Side-chain preferences of a minibinder against holo-[acyl-carrier-protein] synthase

The binding site on holo-[acyl-carrier-protein] synthase from Spirochaetia poses a mixed chemical problem. Arginines and histidines lie among isoleucines and phenylalanines, so a binder must cover nonpolar surface while accommodating charged groups that are costly to remove from water. All structures and binding effects described here are computed, not measured.

Target sequence: MILGLGTDIVENKRIARIFKRHGRHFLERIFTEEEIEYCLSHQDPVPYLAARFAVKEAAVKALNIRERIGLLYRDIEVAGRVYGKKKLRLNGRAGDIAENLGVKHHHLSLTHSDDLSVAVVIFES

Starting 64-residue minibinder: GVKTYEIRAGNVKVVYETEPVDNPDLVDLIIWVKKDGEEAAFFNVTVTEAEAKRLAEKYLAYLQ

Backbone model:
Amino acid sequence: MILGLGTDIVENKRIARIFKRHGRHFLERIFTEEEIEYCLSHQDPVPYLAARFAVKEAAVKALNIRERIGLLYRDIEVAGRVYGKKKLRLNGRAGDIAENLGVKHHHLSLTHSDDLSVAVVIFES
Amino acid sequence: GVKTYEIRAGNVKVVYETEPVDNPDLVDLIIWVKKDGEEAAFFNVTVTEAEAKRLAEKYLAYLQ
Repeated sequence: MILGLGTDIVENKRIARIFKRHGRHFLERIFTEEEIEYCLSHQDPVPYLAARFAVKEAAVKALNIRERIGLLYRDIEVAGRVYGKKKLRLNGRAGDIAENLGVKHHHLSLTHSDDLSVAVVIFES
Repeated sequence: GVKTYEIRAGNVKVVYETEPVDNPDLVDLIIWVKKDGEEAAFFNVTVTEAEAKRLAEKYLAYLQ
């Protein structure tokens, strides 16, 4: 049974502007060290960062999280580097909410172009 | 241009920035909410300017 579905679209230039203005401190508030290392290993990390930000927002929507207090973006992690396959890891408050909803399986798809990044997240029992 | 706001009540501080986007009804909003110097919320969304102000005031009041 599908328990939740979320999608998000992020403009790559939005992430670029914020990163330019706030530097690495911004990245550390949103991304895990693993996510940062992966994204920064690319010549242009911005589309990769934007795609991961889109995943986090899509997951928030899929869990129907309406109150952001105590929610850490880092607790919604895109992991896995096997030939482009990506997996979702949920920890902290996001993980607790997913568990309370009865989530047993997560599904993730993400893509980006020069301008946009898109993510879809599905949670199943 | 980018506008930066800071509002405070007691031990709660909310800093937020708005930046115009192509849609004139909307802005890019970044919010930092701290209580006793610790991050209580941080997020970045695209909303109306009125909603940006509402969100900042909501989190300032909510954590009292």

Each mutant is made from, and compared with, the best design so far, called the parent. Substitutions are always in the binder.

The first mutant changes Phe43 to His in strand 4, where the phenyl ring rests against target Arg68 and Tyr73. Predicted binding is improved, and this becomes the parent. His43 keeps only the Arg68 contact, but the binder shifts, bringing its Trp32 against target Phe26 and Ile30. The gain may come from this repositioning.

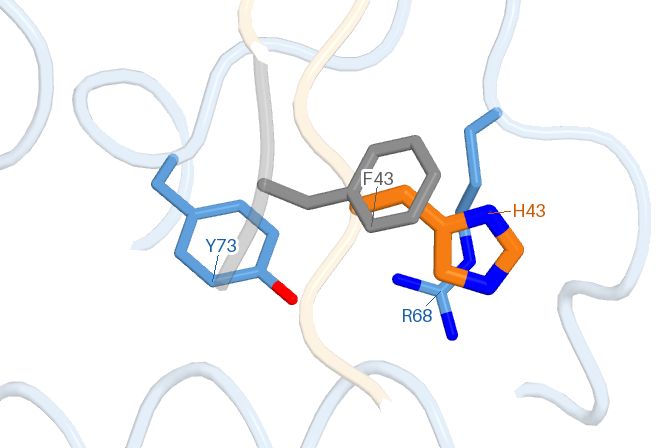
Phe43 to His near target Arg68 and Tyr73, with the old side chain gray, the new one orange and target residues blue. Throughout, dashed lines are the polar contacts of just the one model drawn; the description keeps to bonds found in a majority of the models.

Trp32 to Asp replaces the strand 3 indole that covers target Phe26, Arg29 and Ile30. Predicted affinity falls. The aspartate forms a salt bridge with Arg29, which apparently does not repay the lost nonpolar packing.

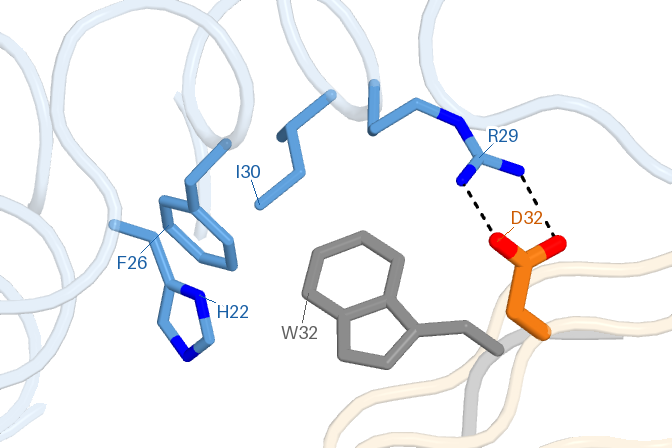
Trp32 to Asp beside target His22, Phe26, Arg29 and Ile30.

Phe42 to Glu alters a strand 4 residue lying against target Ile30, Phe53 and Tyr73. It is predicted to destabilize the complex greatly. No reliable binding geometry emerges, plausibly because a carboxylate is costly to bury among these side chains.

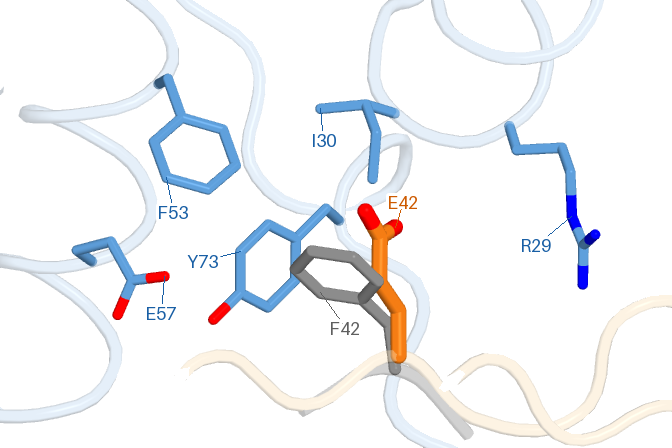
Phe42 to Glu, overlaid on the parent's pose, near target Ile30, Phe53 and Tyr73.

Phe42 to Ile puts a branched aliphatic group at the same site. This mutant is expected to be a much weaker binder, and its placement is uncertain. Hydrophobicity alone seems insufficient here.

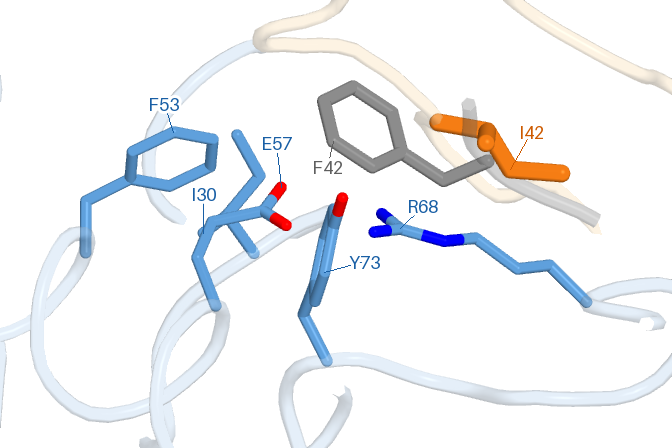
Phe42 to Ile near target Ile30, Phe53 and Tyr73.

Leu63 to Trp enlarges a residue at the end of the binder's helix that touches target Ile69. Predicted binding is reduced. The complex is not modelled with confidence, though the indole may be too bulky beside this target loop.

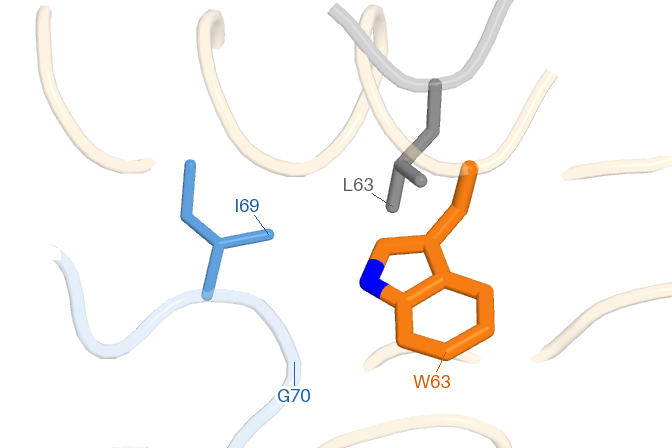
Leu63 to Trp beside target Ile69 and Gly70.

Tyr59 to Asn shortens a helix residue that leans on target Arg68 and Ile69. Predicted affinity falls sharply, with no dependable pose. Asparagine may be too short to reach the loop.

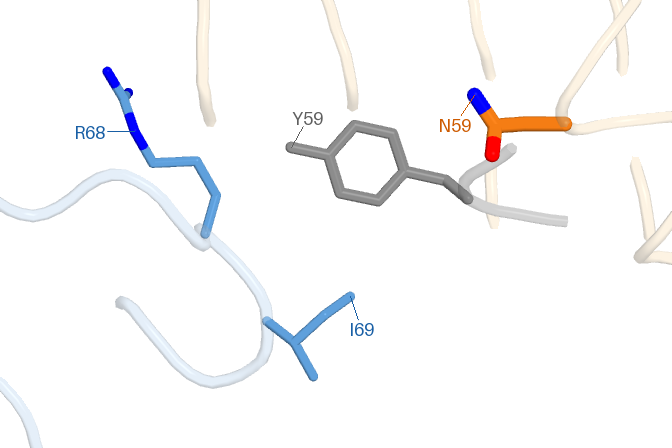
Tyr59 to Asn, overlaid on the parent's pose, with target Arg68 and Ile69.

The next mutant combines Glu19 to Asp, Ile30 to Arg and Leu63 to Arg. In the parent, Glu19 in strand 2 pairs with target Arg17, Ile30 in strand 3 touches target Arg14 and Ile18, and Leu63 meets target Ile69. Predicted binding is greatly reduced, and the new contacts cannot be assigned. Added positive charge may repel the arginine-rich site, but no single substitution can be blamed.

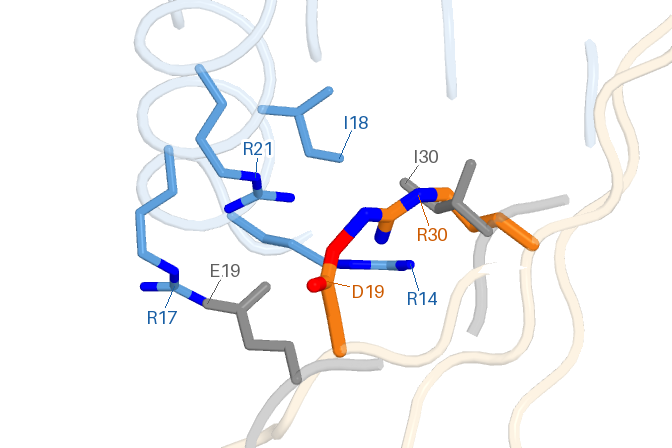
Glu19 to Asp and Ile30 to Arg, overlaid on the parent's pose, near target Arg14, Arg17 and Ile18.

Val2 to Leu, Glu17 to Lys and Glu19 to Arg also come together. Loop residue Val2 touches target Arg21, while the two glutamates form salt bridges to target Arg21 and Arg17, and Glu17 hydrogen bonds to target His22. The set is predicted to destabilize the complex severely, leaving its geometry unresolved. The charge reversals probably turn attraction into repulsion, although the individual effects are not separated.

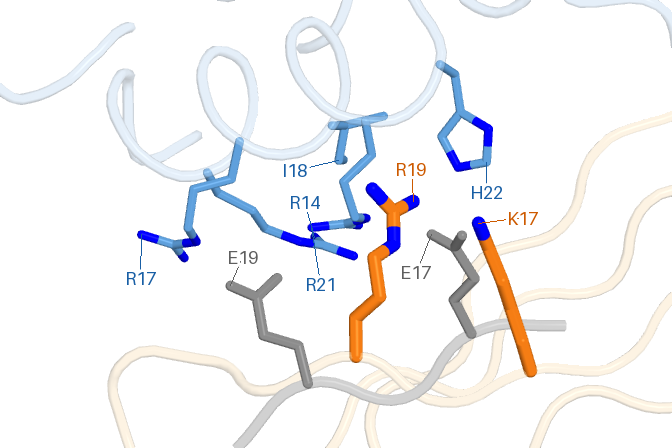
Glu17 to Lys and Glu19 to Arg, overlaid on the parent's pose, facing target Arg17, Arg21 and His22.

Phe42 to Tyr adds a hydroxyl to the ring that contacts target Ile30, Phe53 and Tyr73. Predicted affinity falls steeply, and no trustworthy pose results. Taken with the glutamate and isoleucine mutants, this suggests that the site suits a flat ring without a polar tip.

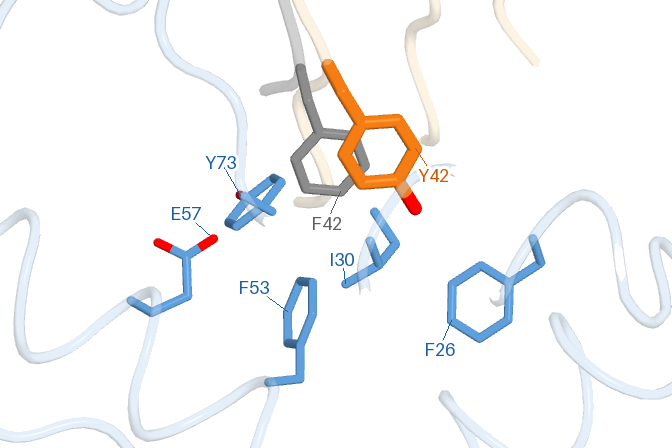
Phe42 to Tyr among target Phe26, Ile30, Phe53 and Tyr73.

Another mutant carries Glu17 to Leu, Ala41 to Val and Asn44 to Arg. Glu17 engages target Arg21 and His22. In strand 4, Ala41 touches target Arg68 and Ile69, and Asn44 hydrogen bonds to target Arg14 and Glu57. A much weaker binder is expected, with no clear placement. Lost polar pairings, crowding and added positive charge could each contribute.

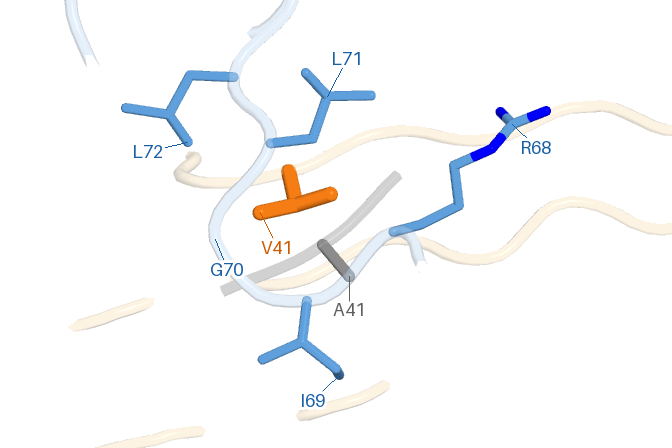
Ala41 to Val, overlaid on the parent's pose, beside target Arg68 through Leu72.

Leu63 to Tyr places a phenol where leucine meets target Ile69. Predicted affinity rises, and the substitution is carried forward. Tyr63 only grazes target Ile69 and Gly70, so its own contacts do not explain the gain. The binder shifts, however, and among other exchanges its Glu19 and Asp28 gain salt bridges to target Arg21 and Arg17, while Asp28 loses one to target Arg14.

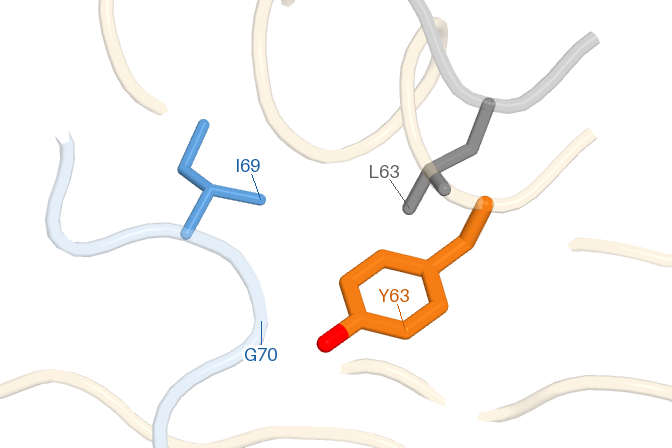
Leu63 to Tyr beside target Ile69 and Gly70.

Ile30 to Leu moves the branch point of a side chain resting on target Ile18. Predicted binding is reduced. Leucine keeps that contact, but a backbone hydrogen bond between binder Asn44 and target Arg14 disappears, so the cost may be indirect.

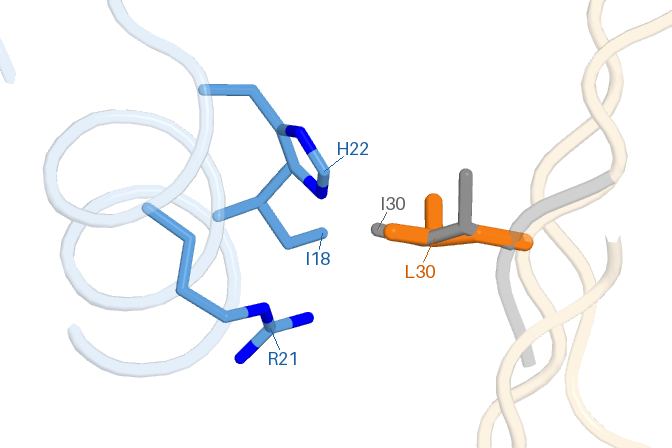
Ile30 to Leu near target Ile18, Arg21 and His22.

His43 to Val exchanges the ring touching target Arg68 for a small nonpolar group. It is predicted to destabilize the complex greatly. Val43 finds no consistent partner, and binder Asn44 again loses its backbone hydrogen bond. Valine seems too short to reach the target in this pose.

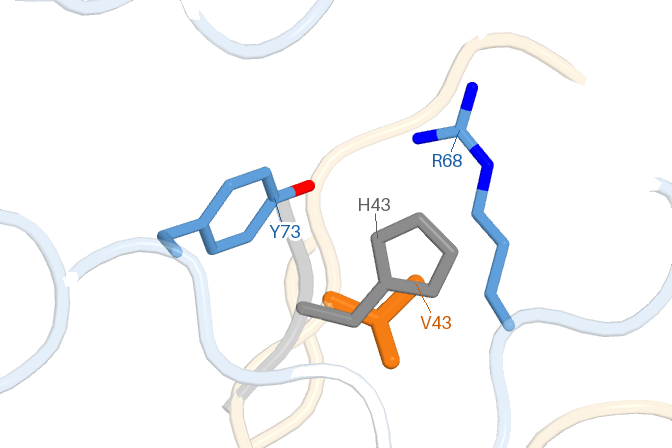
His43 to Val near target Arg68 and Tyr73.

Val45 to Leu, Thr46 to Gly and Tyr59 to Gln are made together. Val45 and Thr46, in strand 4, only brush target Arg14, while Tyr59 lies on target Ile69. Predicted affinity rises sharply, and all three pass into the parent. Leu45 fits against target Arg14 and Phe53, whereas Gly46 remains peripheral. Gln59 keeps the Ile69 contact and hydrogen bonds to the backbone of target Arg68 and Gly70. Both fuller packing and an amide with more reach than asparagine may help, but neither is isolated.

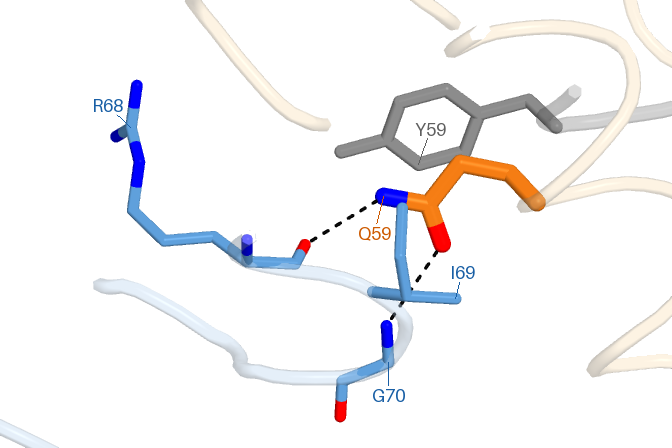
Tyr59 to Gln beside target Arg68, Ile69 and Gly70.

Ile30 to Leu is repeated in this parent, where the isoleucine spans target Ile18 and Phe26. The mutant is expected to be a weaker binder. Leucine retains only the Phe26 contact, and its showing in both backgrounds suggests that isoleucine's shape fits this strand position better.

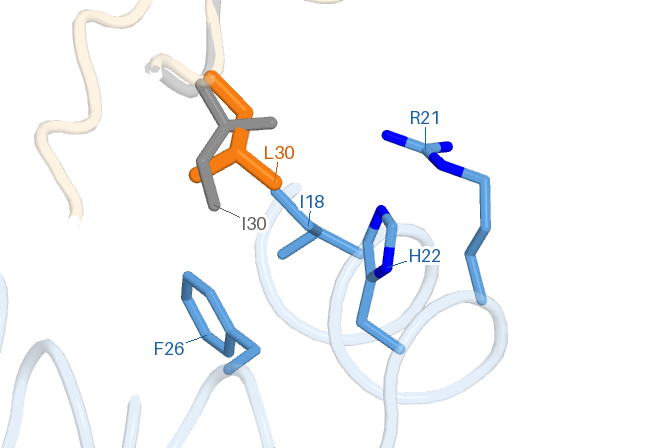
Ile30 to Leu near target Ile18, His22 and Phe26.

Leu45 to Glu introduces a charge where leucine contacts target Arg14 and Phe53. Predicted binding is greatly reduced. The carboxylate lies near target Asp8, so repulsion probably compounds the loss of packing, despite the site's many arginines.

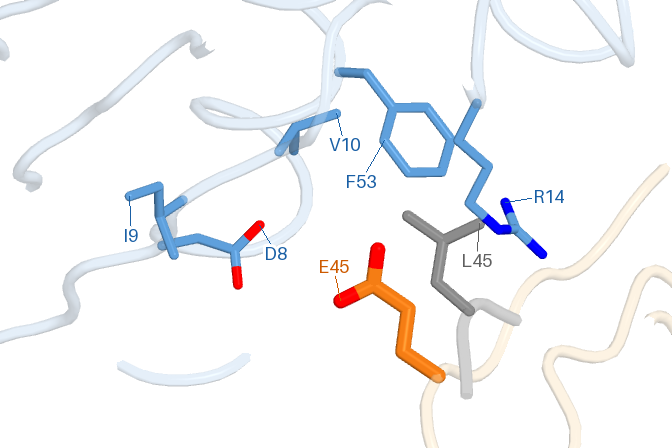
Leu45 to Glu near target Asp8, Arg14 and Phe53.

Ala41 to Tyr enlarges a residue that now sits against target Arg29. Predicted affinity falls substantially. The ring reaches target Phe26, Arg29 and Ile30, but binder Ile30 loses target Phe26, binder His43 loses target Ile18, and binder Asp22 loses its salt bridge to target Lys13. The added bulk appears to displace more useful interactions.

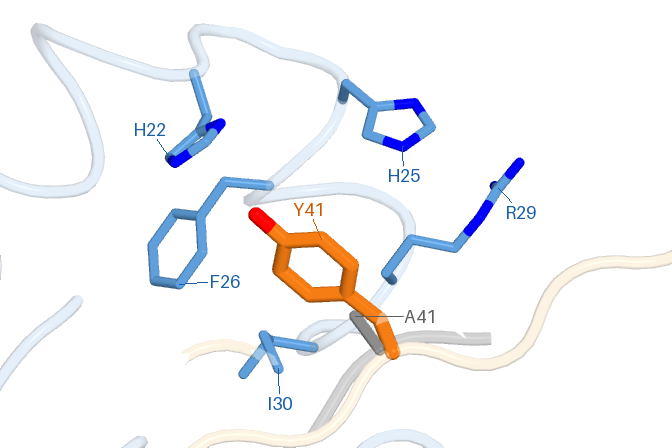
Ala41 to Tyr beside target Phe26, Arg29 and Ile30.

His43 to Val is repeated with the histidine now contacting target Ile18, Phe26 and Phe53 and making a backbone hydrogen bond to target Arg68. The substitution is predicted to stabilize the complex and is kept. Val43 nestles against target Ile30 and Phe53. The contrast with the earlier valine mutant likely arises because the triple substitution has moved this position into nonpolar surroundings that a short side chain can reach.

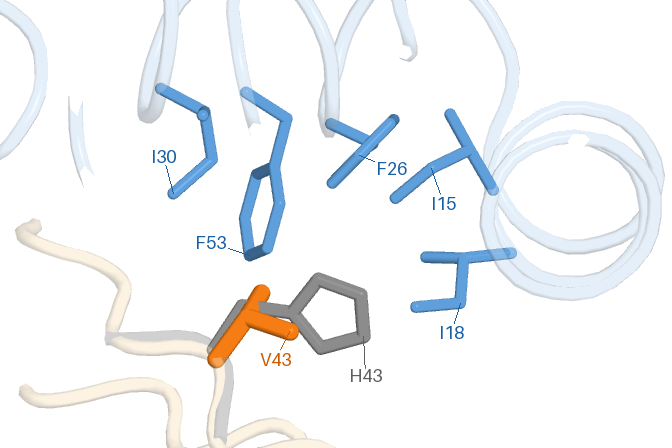
His43 to Val among target Ile18, Phe26, Ile30 and Phe53.

Tyr63 to Phe removes the hydroxyl from a ring lying on target Gly70. Predicted binding is essentially unchanged, and the parent keeps tyrosine. Phenylalanine makes the same contact, suggesting that the hydroxyl adds little.

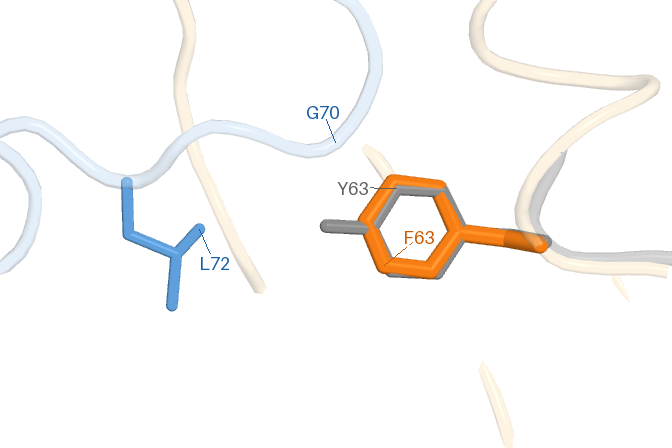
Tyr63 to Phe beside target Gly70 and Leu72.

The best design overall carries Phe43 to Val, Val45 to Leu, Thr46 to Gly, Tyr59 to Gln and Leu63 to Tyr. It is expected to be a much stronger binder than the starting design, and its interface is modelled with confidence.

Final sequence: GVKTYEIRAGNVKVVYETEPVDNPDLVDLIIWVKKDGEEAAFVNLGVTEAEAKRLAEKQLAYYQ

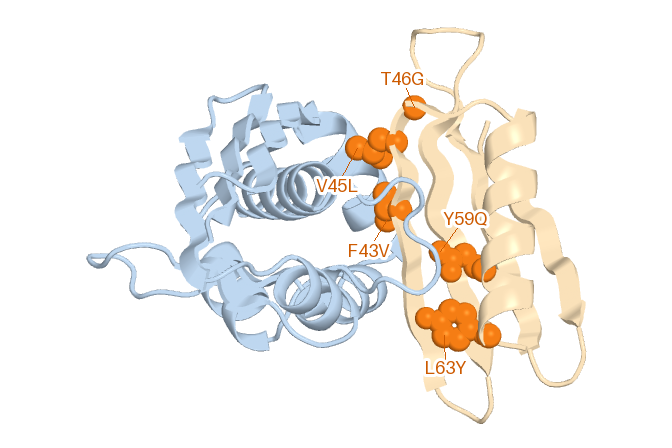
The final complex, with the target pale blue, the binder pale orange and side chains that differ from the start as orange spheres.

Against this target, the predictions favor a nonpolar sheet face bordered by acidic residues. Binder Ile30, Trp32, Val43 and Leu45 cover the patch around target Phe26, Ile30 and Phe53, although valine is favored only alongside Leu45, Gly46 and Gln59. Binder position 41 is best left small. Position 42, which ends up against target Gly70 to Leu72, prefers phenylalanine in the earlier pose where it is tested. Binder Glu17, Glu19, Asp22, Asp28 and Glu39 complement target Lys13, Arg14, Arg21 and Arg29. Along the target loop around Ile69, the favored helix offers a glutamine at 59 that reaches the backbone and a single aromatic ring at 63. The predictions disfavor acids at packing positions 32, 42 and 45, leucine at 30, asparagine at 59, excess bulk at 41 or 63, and combinations that add positive charge opposite the target's arginines.